Interviewer: What is the target, and where does the binder meet it?

Designer: It is a bacterial DUF4397 domain-containing protein. The binder, an antibody Fv, covers a tyrosine-rich patch of strands and neighbouring loops. Every structure and outcome discussed here comes from computational prediction, not measurement.

Interviewer: The target sequence is: MAAGAASARNTTAFAAETKIVSLYATVPVFVKFGDSTVTAASTDHYFPAGLYYDIAIGGDQAGHYTHLAVLRSGTTSGDVYLSEKE

The starting antibody is: VH: EVQLVQSGAEVKKPGASVKVSCKASGYTDDRYIAHWVRQAPGQGLEWIGGILVLFDPAKYRQKFQGRVTMTADTSTSTVYMELSSLRSEDTAVYYCARQEMPTHDDPDGPYKVVWGQGTLVTVSS VL: DVQVTQSPSSLSASVGDRVTITCRSSQSVDPYNYANSLSWYLHKPGKAPQLLIYEISNRASGVPDRFSGSGSGTDFTLTISSLQPEDFATYYCMQLDGTTWTFGQGTKVEIK

Predicted structure:
Amino acid sequence: MAAGAASARNTTAFAAETKIVSLYATVPVFVKFGDSTVTAASTDHYFPAGLYYDIAIGGDQAGHYTHLAVLRSGTTSGDVYLSEKE
Amino acid sequence: EVQLVQSGAEVKKPGASVKVSCKASGYTDDRYIAHWVRQAPGQGLEWIGGILVLFDPAKYRQKFQGRVTMTADTSTSTVYMELSSLRSEDTAVYYCARQEMPTHDDPDGPYKVVWGQGTLVTVSS
Amino acid sequence: DVQVTQSPSSLSASVGDRVTITCRSSQSVDPYNYANSLSWYLHKPGKAPQLLIYEISNRASGVPDRFSGSGSGTDFTLTISSLQPEDFATYYCMQLDGTTWTFGQGTKVEIK
Repeated sequence: MAAGAASARNTTAFAAETKIVSLYATVPVFVKFGDSTVTAASTDHYFPAGLYYDIAIGGDQAGHYTHLAVLRSGTTSGDVYLSEKE
Repeated sequence: EVQLVQSGAEVKKPGASVKVSCKASGYTDDRYIAHWVRQAPGQGLEWIGGILVLFDPAKYRQKFQGRVTMTADTSTSTVYMELSSLRSEDTAVYYCARQEMPTHDDPDGPYKVVWGQGTLVTVSS
Repeated sequence: DVQVTQSPSSLSASVGDRVTITCRSSQSVDPYNYANSLSWYLHKPGKAPQLLIYEISNRASGVPDRFSGSGSGTDFTLTISSLQPEDFATYYCMQLDGTTWTFGQGTKVEIK
């Protein structure tokens, strides 16, 4: 997934059984979880480059997030890699 | 302690392909980048590409784009590099290397890079 | 692509000498970005490369104090304060950028 000057999100929703999303960014990014319309802005949660994260994507009561959006933090574009876990 | 064991030496003719394996032993998880580096006789170290094993995408040096494929089999803790359309200048020792990904909880943890023993690939007519 | 250049390409030295190798990158190293770092490797024929220095100046485990790294931005230096017989090898700087590695062309340190 691209981490660029414009917000981008995963095209395929996270699977229904997914409980954790693993995240790795090659450049610093802002990230926001949501539905198929989610967009990321510079006020959203910051993730530094080069660190591995496991992020819980919600529970039964709130519903499970289906998408995440990313926006690069600086002027250099890169990539965000995602993997789904149960 | 992770150890990397590579497949044995290979002799190939120009135009053929070679597939080198790199198997991790000991405790491992999939949170690493597997790199492939070669050294031709009289030459320096040359990065070929790498694969983010947990995430599955690979990146290749432009010079190898279209001739190299890197794959991972997490069930056997093995990564592969396949180089096609071999030329005599592809004669080299090929190394795999495992770069651990630092985590939020241990950002300064082991930045160890573990290397395989190398695989000699000879391309001759 | 990032380009990394070492100087000199080779040098001759005696045991006990101070050796300095320089490395210049076309792309700045950001010390606050874990996916953007500079390392130094030692390589001897028939052996896998050995990590000496990571993140510009940190010695890898088991690396003697005579090895030190310094620099910032695009310019970096490996120093061997007193060369030992086992230090005759080829040295490489390597820049990590995202998920890619870029090696310098190497510096061969030979016995005088």

How do they fit together?

Designer: Numbering is sequential along each chain; H: and L: mark the heavy and light chains, and target residues have no prefix. CDR-H2 lies against Tyr24, Tyr52 and Tyr81, with H:Lys59 forming a salt bridge to Asp79. CDR-H3 makes backbone hydrogen bonds with Tyr52, while CDR-L1 meets the loop at Ala49, Gly50 and Leu51.

Interviewer: What happens in the first trial, H:L52Y?

Designer: It scores far below the start. H:Leu52, in CDR-H2, rests against the target's Tyr24 and Tyr81, whereas the tyrosine variant cannot be placed reliably. A larger side chain tipped with a polar hydroxyl may fit poorly against those rings.

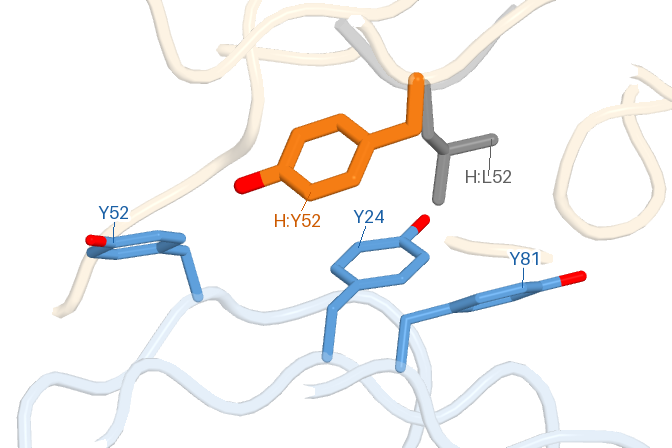
H:L52Y is laid onto the earlier design's pose, with the old side chain gray, the new one orange, and target Tyr24, Tyr52 and Tyr81 blue. Here and below, any dashes link polar atoms that lie close in one sampled model; the text goes by what most predictions agree on, which may be fewer bonds.

Interviewer: And L:Y34L, in CDR-L1?

Designer: It ranks about the same, so the start remains the current lead. Leucine keeps the tyrosine's packing against Gly50 and Leu51, although a backbone hydrogen bond with Ala49 disappears. Covering this loop apparently does not require an aromatic ring.

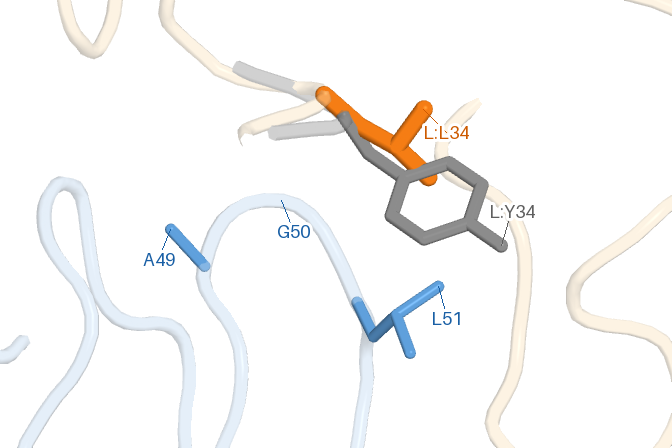
L:Y34L is shown with target Ala49, Gly50 and Leu51.

Interviewer: How do H:M101L and L:T99V fare together?

Designer: The pair ranks better and becomes the current lead. In CDR-H3, leucine lies against Tyr24 as methionine did. In CDR-L3, threonine grazed Tyr24, Thr26 and Tyr81, and valine grazes only Thr26 and Tyr81. A less flexible leucine or a less polar valine could suit this aromatic surface, but neither can be credited alone.

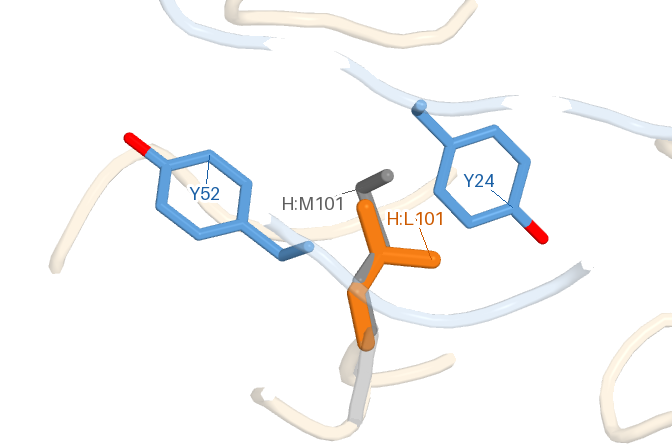
H:M101L appears beside target Tyr24 and Tyr52.

Interviewer: What about H:H104Y, in CDR-H3?

Designer: It scores level with the current lead and is not kept. Both residues hydrogen-bond to Tyr52 through the backbone and lean on Tyr53. The bond needs no particular side chain, and either ring seems adequate for the packing.

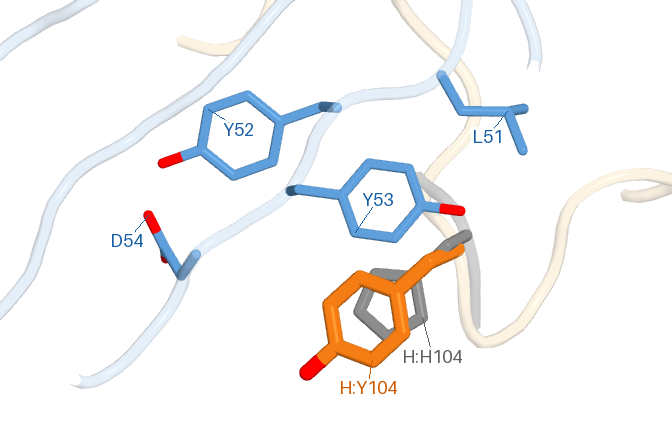
H:H104Y is drawn with target Leu51, Tyr52, Tyr53 and Asp54.

Interviewer: How does H:R31F do in CDR-H1?

Designer: The calculation disfavors it. Arginine lies against Tyr52; phenylalanine keeps that contact and reaches Tyr24, but H:Leu54 loses its own contact with Tyr52. The added ring may disturb neighbouring packing more than it contributes, so arginine stays.

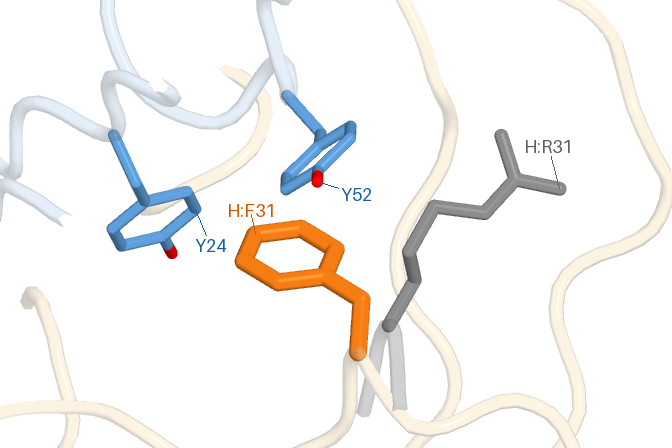
H:R31F is shown near target Tyr24 and Tyr52.

Interviewer: What does L:V99I do?

Designer: The ranking hardly moves, and valine is retained. Valine brushes Thr26 and Tyr81, while isoleucine brushes Tyr24 and Tyr81, so the extra carbon finds no substantial packing. The salt bridge from H:Lys59 to Asp79 also drops out, with no evident net cost.

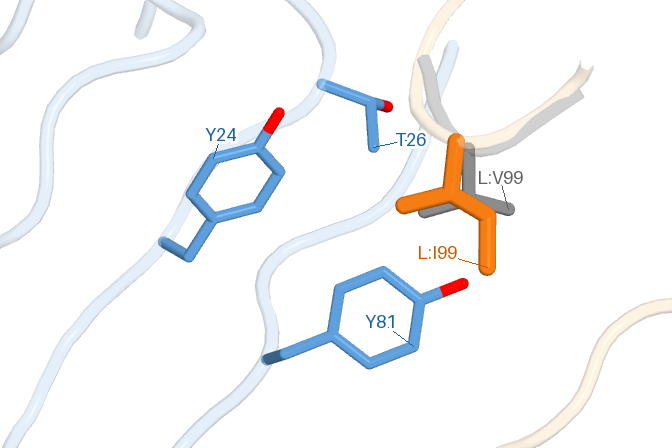
L:V99I appears with target Tyr24, Thr26 and Tyr81.

Interviewer: And L:A35F, in CDR-L1?

Designer: That ranks far worse than the current lead. Alanine sits against Thr26 and Ala49, and with phenylalanine the prediction gives no trustworthy arrangement of the complex. My inference is that a space suited to a methyl group cannot take a ring.

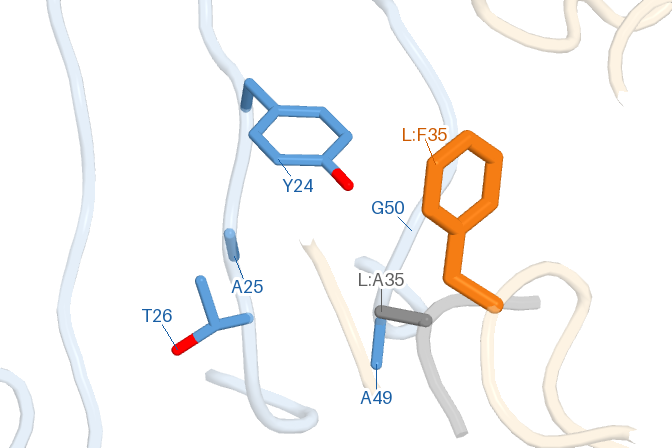
L:A35F is drawn among target Tyr24, Ala25, Thr26, Ala49 and Gly50.

Interviewer: Back in CDR-H2, what comes of H:L52F?

Designer: It roughly ties with the current lead, so leucine stays. Phenylalanine contacts Tyr24 and Tyr81 just as leucine does, though H:Leu54 loses a backbone hydrogen bond to Ser83 and H:Phe55 loses contact with Leu23. Since a ring is tolerated, tyrosine's earlier trouble may lie in its hydroxyl, although that trial used a slightly different background.

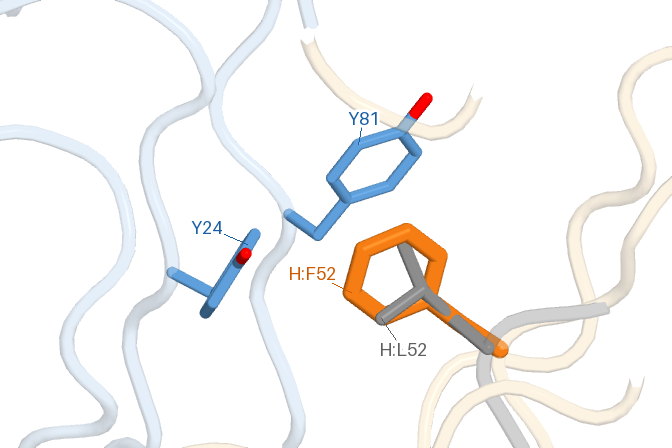
H:L52F is shown with target Tyr24 and Tyr81.

Interviewer: Where does H:T103Y, in CDR-H3, come out?

Designer: It ranks about even with the current lead, and threonine remains. Both side chains lie against the target's Tyr52, and the larger ring picks up no new partner. There seems to be room for extra bulk here, but little to gain from it.

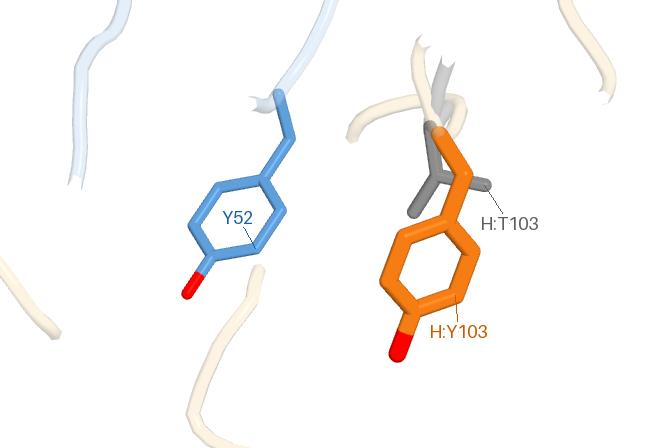
H:T103Y appears next to target Tyr52.

Interviewer: What about H:F55V combined with L:A35F?

Designer: The calculation strongly disfavors the pair, and no dependable pose emerges. In the current lead, H:Phe55 of CDR-H2 spans Ser22, Leu23, Tyr24, Tyr52, Tyr81, Leu82 and Ser83, a surface valine would probably underfill. But replacing L:Ala35, beside Thr26 and Ala49, with phenylalanine already ranks far worse alone, so valine's own effect is unresolved.

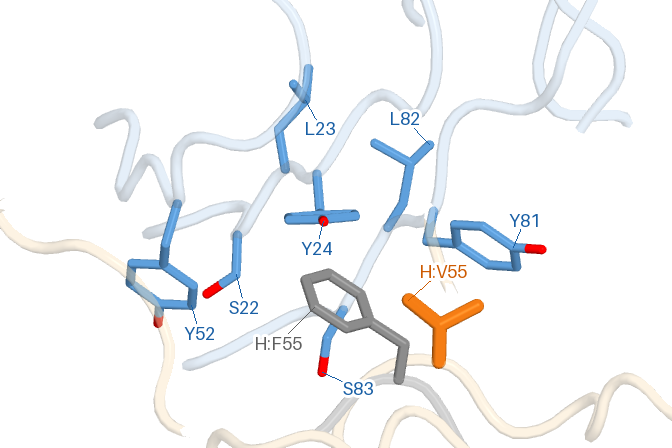
H:F55V is laid onto the earlier design's pose, with target Ser22, Leu23, Tyr24, Tyr52, Tyr81, Leu82 and Ser83.

Interviewer: How does L:Y34L fare on the current lead?

Designer: Here it scores above the lead and is carried forward. Both side chains cover Gly50 and Leu51, but this time the tyrosine has no backbone bond with Ala49 to give up. Nearby, L:Asn33 gains a hydrogen bond to the backbone of Thr26, while L:Ala35 loses contact with Ala49. The same replacement was neutral before, which suggests that the loop settles differently with H:M101L and L:T99V present.

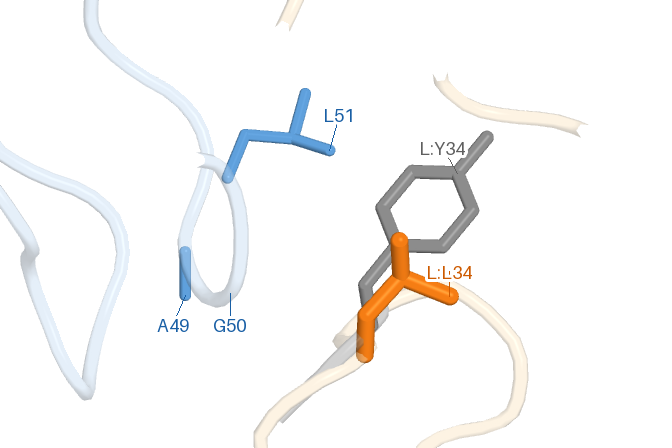
L:Y34L is drawn beside target Ala49, Gly50 and Leu51.

Interviewer: What happens with H:K59R plus H:L101Y?

Designer: Together they score far below the current lead. Arginine preserves the salt bridge with Asp79 and adds a hydrogen bond to Tyr81. Tyrosine extends leucine's Tyr24 contact to Gly50 and Tyr52, while L:Asn33 loses its bond to Thr26. The added contacts do not explain the drop; crowding is possible, but the blame cannot be assigned.

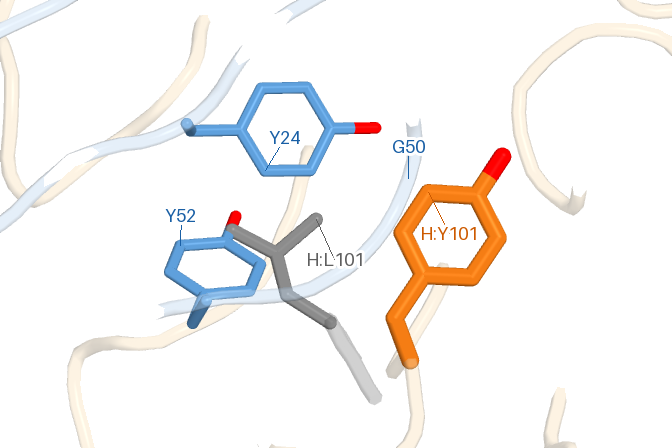
H:L101Y is drawn with target Tyr24, Gly50 and Tyr52.

Interviewer: And H:P102R, in CDR-H3?

Designer: It is favored by the calculation and joins the current lead. Arginine keeps proline's backbone hydrogen bond with Tyr52 but gives up the packing against Leu51, and H:Leu52 loses contact with Tyr24. Those losses do not account for a gain. Releasing proline's constraint on the backbone might let the loop sit more comfortably.

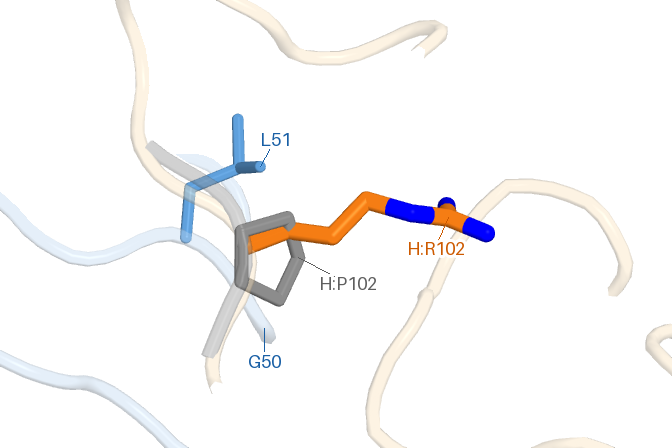
H:P102R is shown beside target Gly50 and Leu51.

Interviewer: How about H:L101Q with L:G98S?

Designer: This pair ranks far worse. Glutamine retains leucine's contacts with Tyr24 and Tyr52 and adds a hydrogen bond to Tyr24. In CDR-L3, serine presses on Thr26, which glycine only skimmed. H:Leu52 regains Tyr24, but L:Asn33 loses its bond to Thr26 and L:Val99 its packing against Tyr81. Burying a polar amide could be costly, as could losing glycine's flexibility; the trial does not separate them.

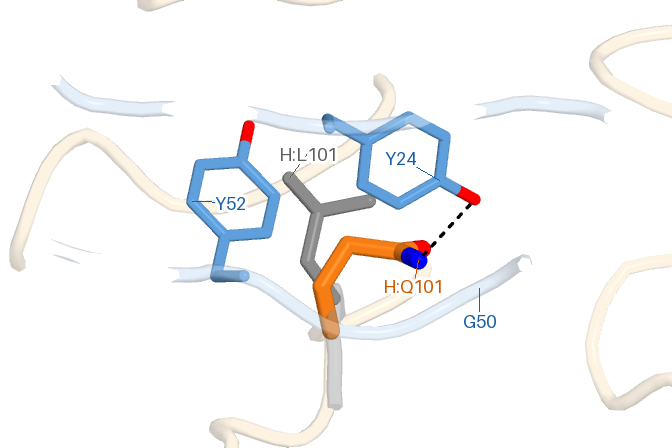
H:L101Q appears with target Tyr24, Gly50 and Tyr52.

Interviewer: What is the result of H:F55L?

Designer: It scores below the current lead. Leucine reaches the same residues as phenylalanine, including Tyr24, Tyr52 and Tyr81. H:Leu52 recovers its contact with Tyr24, while H:Leu54 parts from Tyr52. A broad, flat ring probably fills this tyrosine-lined surface more fully, so phenylalanine stays.

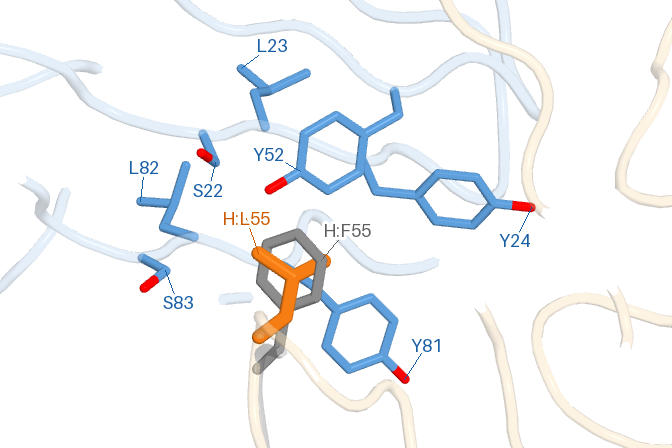
H:F55L is drawn among target Ser22, Leu23, Tyr24, Tyr52, Tyr81, Leu82 and Ser83.

Interviewer: And H:P57A, also in CDR-H2?

Designer: It ranks better and is kept. Alanine rests on Tyr81 as proline did. Elsewhere, H:Leu52 regains Tyr24 and H:Arg102 picks up Leu51, although L:Asn33 loses its bond to Thr26. A smaller, less constrained residue may let the heavy-chain loops fit more closely.

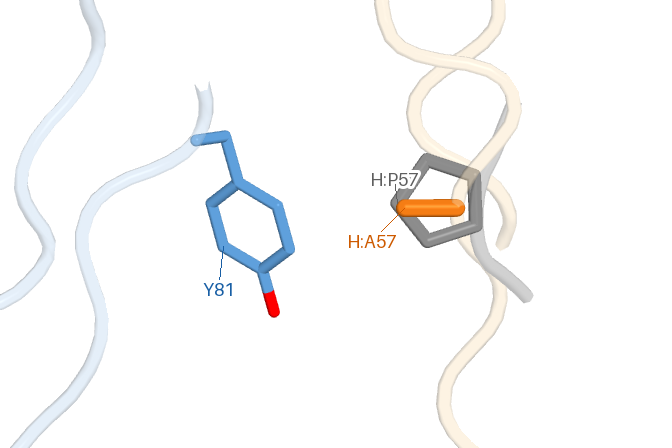
H:P57A is shown against target Tyr81.

Interviewer: Which design ranks best overall?

Designer: The one carrying H:P57A, H:M101L, H:P102R, L:Y34L and L:T99V. It scores far above the start, and its interface is predicted with confidence. Its sequence is: VH: EVQLVQSGAEVKKPGASVKVSCKASGYTDDRYIAHWVRQAPGQGLEWIGGILVLFDAAKYRQKFQGRVTMTADTSTSTVYMELSSLRSEDTAVYYCARQELRTHDDPDGPYKVVWGQGTLVTVSS VL: DVQVTQSPSSLSASVGDRVTITCRSSQSVDPYNLANSLSWYLHKPGKAPQLLIYEISNRASGVPDRFSGSGSGTDFTLTISSLQPEDFATYYCMQLDGVTWTFGQGTKVEIK

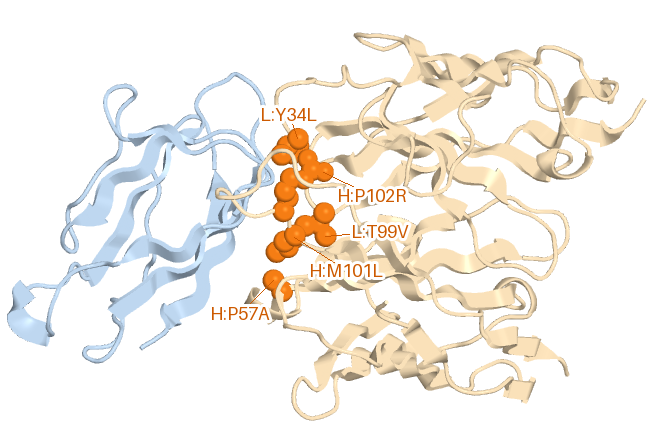
The whole final complex has the target pale blue, the binder pale orange, and side chains that differ from the start as orange spheres.

Interviewer: So what does this target want from a binder?

Designer: The predictions favor close, mostly nonpolar packing around Tyr24, Tyr52 and Tyr81. H:Phe55 is central and is preferred over leucine. Around it, they accept leucine or phenylalanine at H:52 and favor alanine over proline at H:57. H:Leu101 and L:Val99 are supported as a pair.

CDR-H3 holds the backbone of Tyr52 through H:102, where arginine is preferred to proline, and H:104, where histidine or tyrosine serves. On the target's loops, the predictions favor a small L:Ala35 and, depending on the background, leucine at L:34. H:Lys59 pairs with Asp79, though one variant loses that bridge without ranking worse.

They disfavor tyrosine at H:52 and phenylalanine at L:35 or H:31. Tyrosine and glutamine at H:101 are suspect too, though each appears only alongside another replacement. Extra contacts or hydrogen bonds are no guarantee here: the predictions tend to favor side chains that fit the available space and preserve the packing around the target's tyrosines.